Researcher: The binder covers a surface of helices, strands and loops on tetraacyldisaccharide 4'-kinase from a hydrothermal vent metagenome, possibly just one domain of the enzyme.

The target sequence is: MINNGALYAGEIPSGLVPKAFINVVTNEQKPLDFFANQTCHAIAGIGHPQRFFDSLVELGVNAQNHAFADHHLFTQKDLEFEGNYPIIMTAKDCVKCKDFATQQMWYLQVDADLSDDFLTKLTNKL

Our first baseline is this 65-residue minibinder: QRSIDAILALIRRLGRPALRLPFRDGSYLYIRRDGEFYYYDSRRKRRSASRSVIAAYLYDWEEEQ

Computed backbone of the complex, before any changes:
Amino acid sequence: MINNGALYAGEIPSGLVPKAFINVVTNEQKPLDFFANQTCHAIAGIGHPQRFFDSLVELGVNAQNHAFADHHLFTQKDLEFEGNYPIIMTAKDCVKCKDFATQQMWYLQVDADLSDDFLTKLTNKL
Amino acid sequence: QRSIDAILALIRRLGRPALRLPFRDGSYLYIRRDGEFYYYDSRRKRRSASRSVIAAYLYDWEEEQ
Repeated sequence: MINNGALYAGEIPSGLVPKAFINVVTNEQKPLDFFANQTCHAIAGIGHPQRFFDSLVELGVNAQNHAFADHHLFTQKDLEFEGNYPIIMTAKDCVKCKDFATQQMWYLQVDADLSDDFLTKLTNKL
Repeated sequence: QRSIDAILALIRRLGRPALRLPFRDGSYLYIRRDGEFYYYDSRRKRRSASRSVIAAYLYDWEEEQ
């Protein structure tokens, strides 16, 4: 039980806190357990897609996962999956897909637990 | 949400019209003092970004520092 590799919660980015699922078209908000026990698709075109998919598993989401390359240029065809099931994506990938969003599409809204010196780092870039 | 408000307050306190947060891949987040957010990918395509998605970008930016 110590160090349960595929399920070790410590491997989820500790600075990102799930808040809700948001519909990309309607902005409807659903609680974090809403997609538990539902057939879903999940997509990620970010640097660490497995981190996102693991986060969904921790929320009880049983999705078919579709990983894309970082900076992938999403098209409508990339999101054409069988069935009329929800498609769950990262907040950042949602921004990339806005031009062809449908009501099947939801993103996981997160908050960031930024470090105590975040504003100092930000000020240094000014 | 509080992080975003703190950033906007900082921009306004500094008298700047905006703040640009560059990422290692050449993309950047552009934060205007009026609360508008834009993401420019590595090929400079601009996309509007709402407050509801900005936290993920801020986290990624801090991770690169």

Modeller: The structures and binding effects are all model predictions, so experiments might disagree. Swapped residues are always the binder's, and the partners they touch are the target's.

Researcher: What does Ser3Met do? This first-helix serine only grazes Ala112 and Leu114.

Modeller: Predicted affinity is essentially unchanged, so the baseline stays. Methionine reaches Leu114, Phe118 and Leu119, but contacts lost elsewhere may offset that.

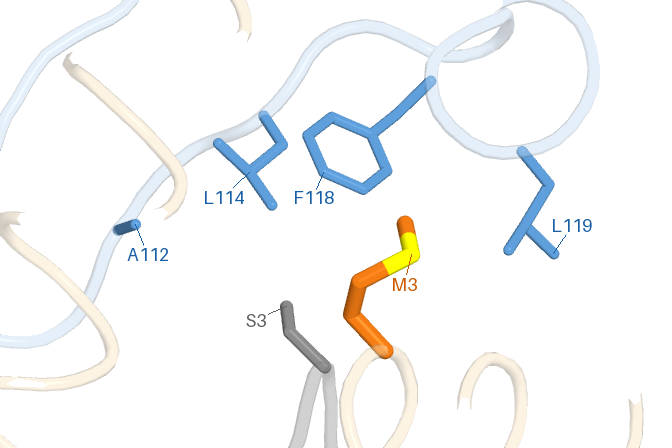
Ser3Met near target Ala112, Leu114, Phe118 and Leu119, with the old side chain gray, the new one orange and the target's residues blue. The close-ups each come from a single predicted structure, whose polar contacts are dashed; the text counts only contacts that most of the models share.

Researcher: And Arg47Tyr/Tyr59Lys/Glu62Leu? Arg47 touches Val95 and Lys96, and Tyr59 touches Gly15 and Leu16. Glu62 lies against Leu114 and Phe118, hydrogen-bonds to Ser115 and salt-bridges to Lys121.

Modeller: Predicted affinity decreases. The first two positions keep their partners, but leucine can make neither of the glutamate's polar links, a plausible cost.

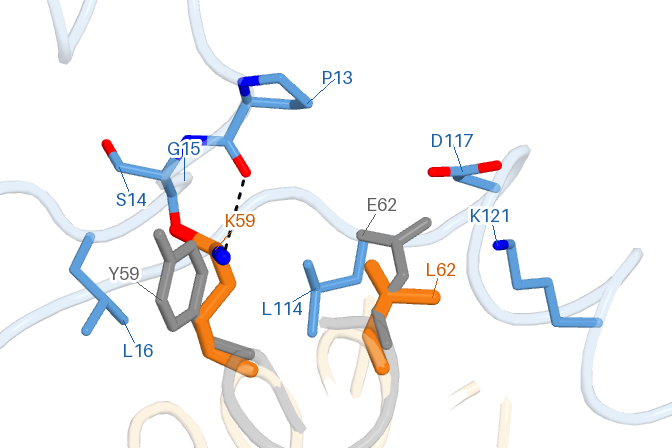
Glu62Leu and Tyr59Lys near target Gly15, Leu16, Asp117 and Lys121.

Researcher: In Arg16Phe/Ser52Met, the loop arginine rests on Leu126, and the second-helix serine hydrogen-bonds to Tyr107.

Modeller: There is a large decrease in predicted affinity, and no reliable binding mode emerges. Methionine probably forfeits the hydrogen bond, though either swap could be responsible.

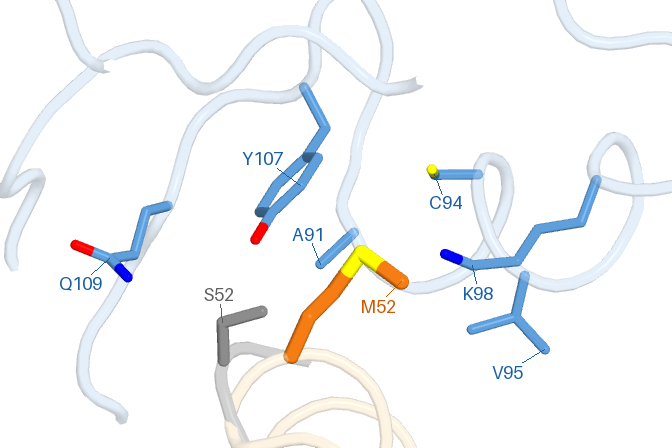
Ser52Met near target Val95, Tyr107 and Gln109.

Researcher: What about Leu21Gly/Glu62Ala? Leu21, in the first strand, touches Leu122, and Glu62 holds Ser115 and Lys121.

Modeller: Predicted affinity decreases sharply, leaving the placement uncertain. Alanine lacks the carboxylate, and glycine may loosen the binder's sheet.

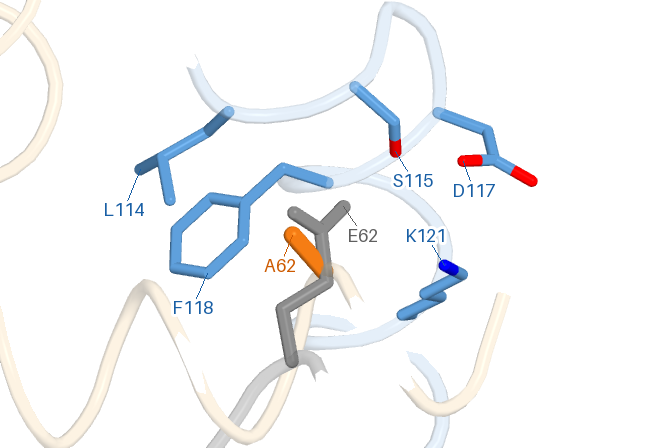
Glu62Ala laid onto the baseline's pose, near target Ser115, Phe118 and Lys121.

Researcher: Take Arg47Tyr alone. The fourth-strand arginine lies on Val95 and Lys96, hydrogen-bonding to the lysine's backbone.

Modeller: Predicted affinity increases, making this the baseline. Tyrosine loses the bond but keeps both partners, and a neutral ring may suit a valine and a lysine better than a positive charge does. The earlier triple's loss therefore probably comes from its other swaps.

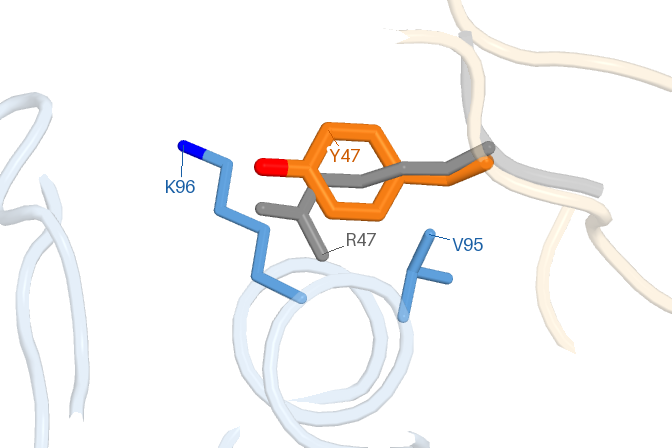
Arg47Tyr beside target Val95 and Lys96.

Researcher: How does Leu19Tyr/Ala56Gln fare? Leu19, in the first strand, spans Leu122 and Leu126, while Ala56, in the second helix, meets Lys92.

Modeller: It decreases predicted affinity. Tyrosine retains only Leu126, and glutamine gains no new partner, so the extra bulk may fit poorly.

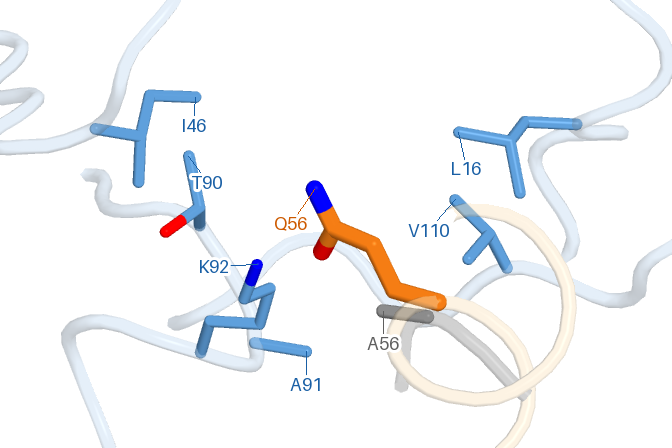
Ala56Gln near target Leu16, Ala91 and Lys92.

Researcher: Consider Ile7Val/Leu19Ile. Ile7, in the first helix, touches Phe118 and Leu122, and Leu19 touches Leu122 and Leu126.

Modeller: The pair increases predicted affinity and joins the baseline. Both side chains stay hydrophobic and keep their partners, so the contacts don't explain the gain.

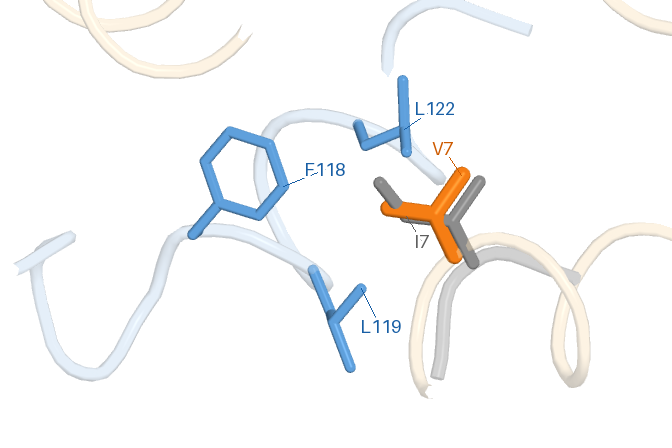
Ile7Val near target Phe118, Leu119 and Leu122.

Researcher: In Asp25Thr/Lys45His/Asp60Lys, Asp25 hydrogen-bonds to His71, while Lys45 and Asp60 form salt bridges with Asp99 and Lys92 respectively.

Modeller: Predicted affinity decreases steeply, with no trustworthy complex. Three polar links are disturbed at once, and a lysine at binder position 60 would likely repel Lys92.

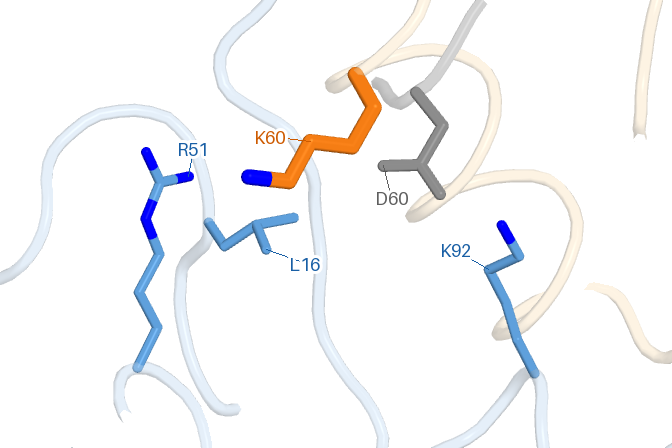
Asp60Lys laid onto the baseline's pose, near target Leu16, Arg51 and Lys92.

Researcher: What of Arg43Asn/Ala55Val/Tyr59Met? The old residues touch Leu73, Asp111, and Gly15 with Leu16, respectively.

Modeller: A large decrease in predicted affinity follows. Asparagine hardly reaches Leu73, valine shifts to Ala112, and methionine spreads over Ser14, Leu16, Ala112 and Leu114. More partners need not mean a better fit.

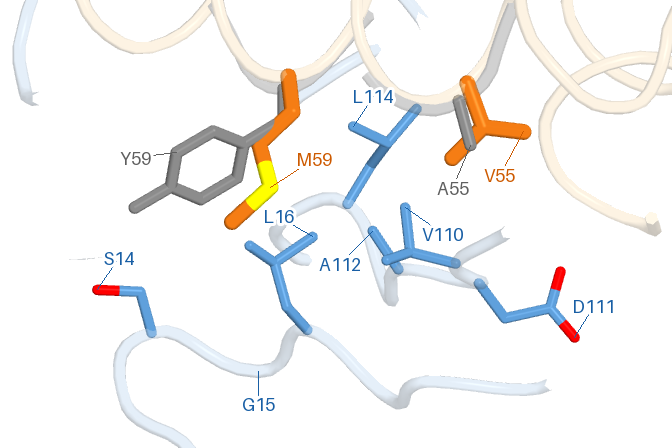
Tyr59Met and Ala55Val near target Leu16, Asp111, Ala112 and Leu114.

Researcher: And Arg16His/Val53Leu? Arg16 now just brushes Leu126, and Val53 sits against Ala91, Val95 and Tyr107.

Modeller: Predicted affinity decreases greatly. Histidine remains peripheral, while leucine adds Cys94. It may be too long for that spot, but the contacts show no clear cause.

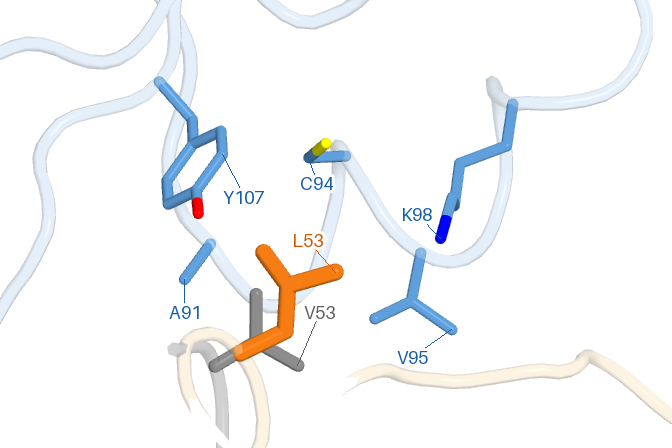
Val53Leu among target Ala91, Cys94, Val95 and Tyr107.

Researcher: Leu10Phe/Leu21Tyr replaces two leucines that both touch Leu122.

Modeller: Here predicted affinity decreases. Both rings keep Leu122, and phenylalanine adds Leu119 and Thr123. However, binder Ala6 and Val7 lose contacts, suggesting that the bulk displaces the first helix.

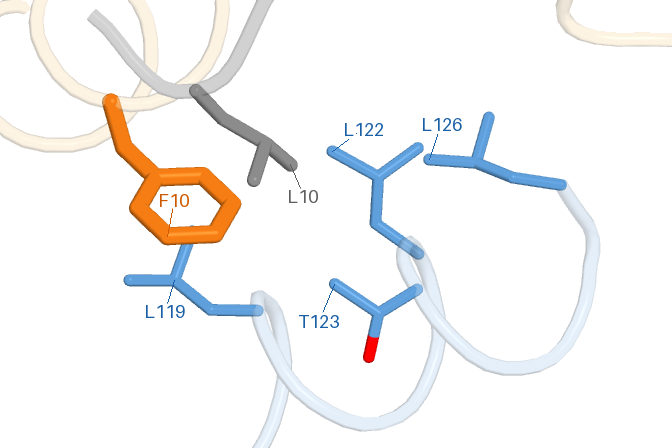
Leu10Phe near target Leu119, Leu122 and Thr123.

Researcher: How about Tyr39Met/Leu58Ile/Asp60Glu? Tyr39 skims Val95, Leu58 lies on Leu114 and Phe118, and Asp60 pairs with Lys92.

Modeller: Predicted affinity decreases substantially. All those contacts survive, so they offer little explanation. Isoleucine's branching might suit the helix less well, or the binder's fold may miss the tyrosine.

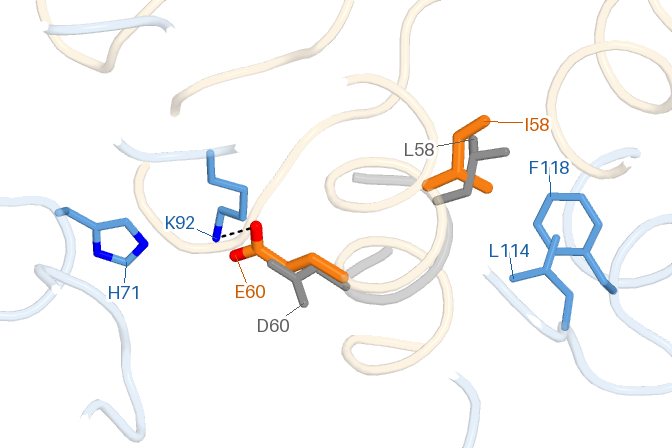
Leu58Ile and Asp60Glu near target Lys92, Leu114 and Phe118.

Researcher: With Arg16Phe/Ala56Trp, we start from a faint contact with Leu126 and an alanine against Lys92.

Modeller: The decrease in predicted affinity is large. Phenylalanine settles on Leu126, and tryptophan reaches residues including Leu16, Ile46, Phe52 and Val110. Yet binder Ser52 and Val53 both lose Tyr107, as though the ring levers their helix aside.

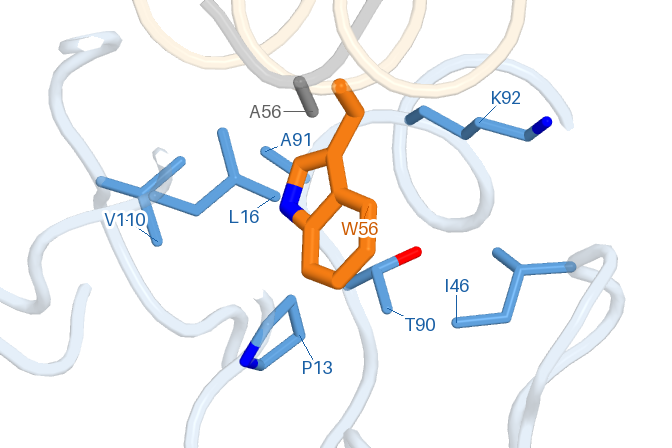
Ala56Trp among target Leu16, Ile46, Lys92 and Val110.

Researcher: In Gln1Asp/Leu21Arg/Asp25Ala, Gln1's backbone hydrogen-bonds to Asp111, Leu21 touches Leu122, and Asp25 bonds to His71.

Modeller: Predicted affinity decreases heavily, and the binding mode is unresolved. Possible causes include an acid beside Asp111, a charge against Leu122 and the missing His71 bond.

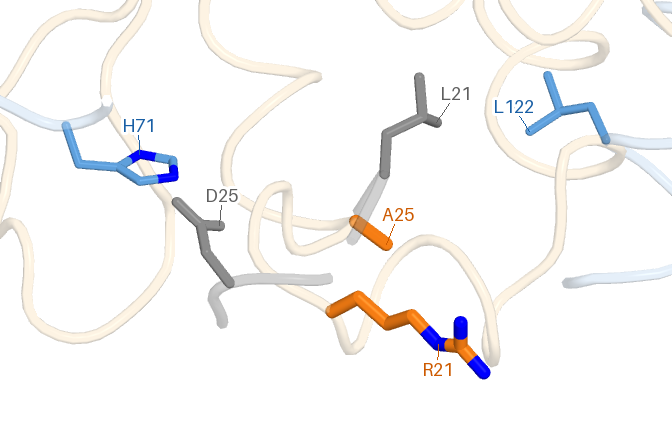
Asp25Ala and Leu21Arg laid onto the baseline's pose, near target His71 and Leu122.

Researcher: What happens with Leu10Ile/Ile19Pro? Both old residues touch Leu122, and Ile19 also reaches Leu126.

Modeller: This variant greatly decreases predicted affinity. Isoleucine moves to Leu119 and proline keeps only Leu126, so both abandon Leu122. Proline may also distort the strand.

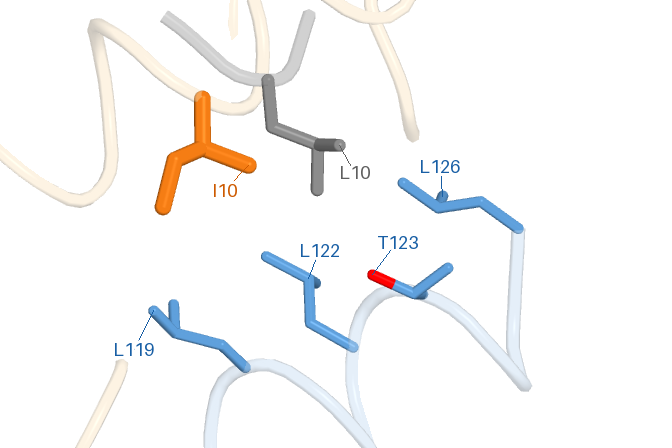
Leu10Ile near target Leu119, Leu122 and Leu126.

Researcher: Take Ser3Met/Ser50Pro/Glu62Asp. Ser3 grazes Leu114, and Ser50, in a loop, grazes Tyr107. Glu62 holds Ser115, Phe118 and Lys121, close to the like-charged Asp117.

Modeller: Predicted affinity increases, and all three enter the baseline. Methionine covers Leu114, Phe118 and Leu119, while proline brushes Val95 and Lys98 and may stiffen the loop. The shorter aspartate keeps the polar links without crowding Asp117. Ser3Met made little difference alone earlier, and no single swap can be credited.

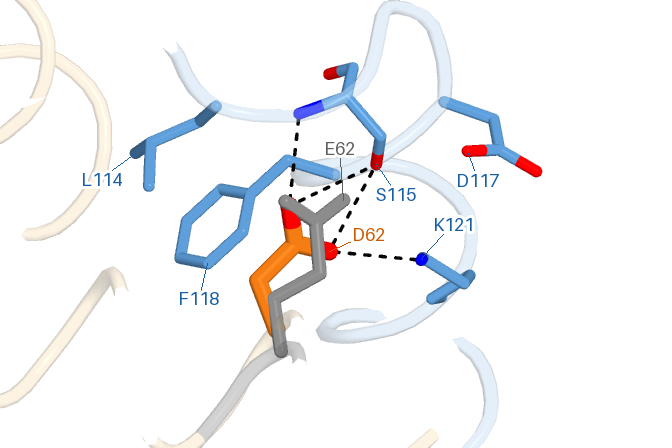
Glu62Asp near target Ser115, Asp117, Phe118 and Lys121.

Researcher: And Tyr47Asp/Pro50Asp/Ala56Tyr? Tyr47 covers Val95 and Lys96, Pro50 brushes Val95 and Lys98, and Ala56 meets Lys92.

Modeller: Predicted affinity decreases a great deal. Neither aspartate makes a firm contact. The new tyrosine reaches Leu16 and Val110, but binder Ser52 and Val53 lose Tyr107, as with tryptophan, again suggesting crowding.

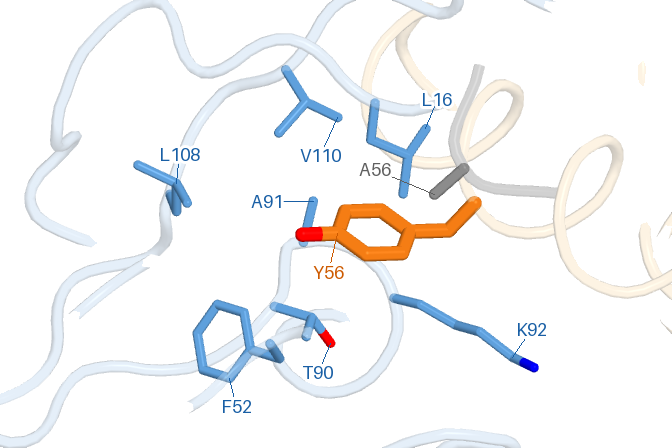
Ala56Tyr among target Leu16, Thr90, Lys92 and Val110.

Researcher: In Gln1Met/Tyr47Glu/Ala56Arg, Gln1 now scarcely meets Asp111, Tyr47 lies on Val95 and Lys96, and Ala56 is against Lys92.

Modeller: No dependable pose appears, and predicted affinity decreases sharply. Glutamate may cover Val95 poorly, and arginine would bring bulk and positive charge beside Lys92.

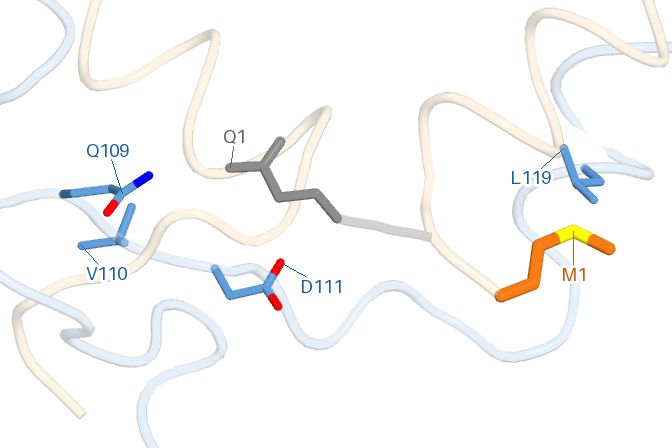
Gln1Met laid onto the baseline's pose, near target Gln109, Val110 and Asp111.

Researcher: What about Met3Glu/Leu58His? Both old residues touch Leu114 and Phe118, and Met3 also touches Leu119.

Modeller: Predicted affinity decreases steeply, with no convincing placement. Two polar side chains probably suit this hydrophobic patch poorly.

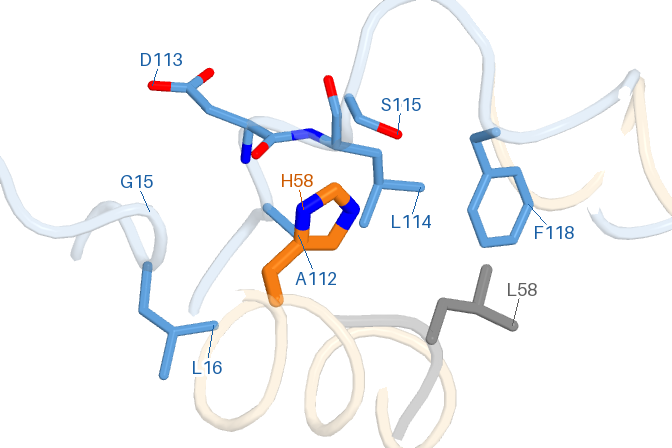
Leu58His laid onto the baseline's pose, near target Ala112, Leu114 and Phe118.

Researcher: Which design is best overall?

Modeller: The one carrying Ser3Met/Ile7Val/Leu19Ile/Arg47Tyr/Ser50Pro/Glu62Asp. Its interface is confidently modelled, and its predicted affinity is far above the starting design's.

Its sequence is: QRMIDAVLALIRRLGRPAIRLPFRDGSYLYIRRDGEFYYYDSRRKRYSAPRSVIAAYLYDWDEEQ

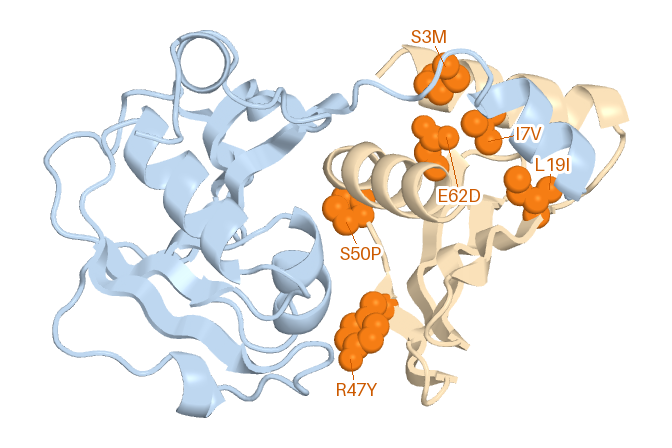
The final complex, with the target pale blue, the binder pale orange and the side chains that differ from the start as orange spheres.

Researcher: So what does this target want from a binder?

Modeller: The predictions favor hydrophobic cover for the target's Leu114, Phe118, Leu119, Leu122 and Leu126, supplied by binder Met3, Val7, Leu10, Ile19, Leu58 and Trp61. Around the target's Ala91, Lys92 and Val95, they favor the binder's aromatic Tyr47 and compact Val53 and Ala56. The favored polar links run from binder Asp25 to His71, Ser52 to Tyr107, Asp60 to Lys92, and Asp62 to Ser115 and Lys121.

They disfavor bulk at binder position 56, acids at 47, polar groups on the hydrophobic patch, and removing the acids at 25, 60 or 62. Those warnings come from combined swaps, so each is an inference.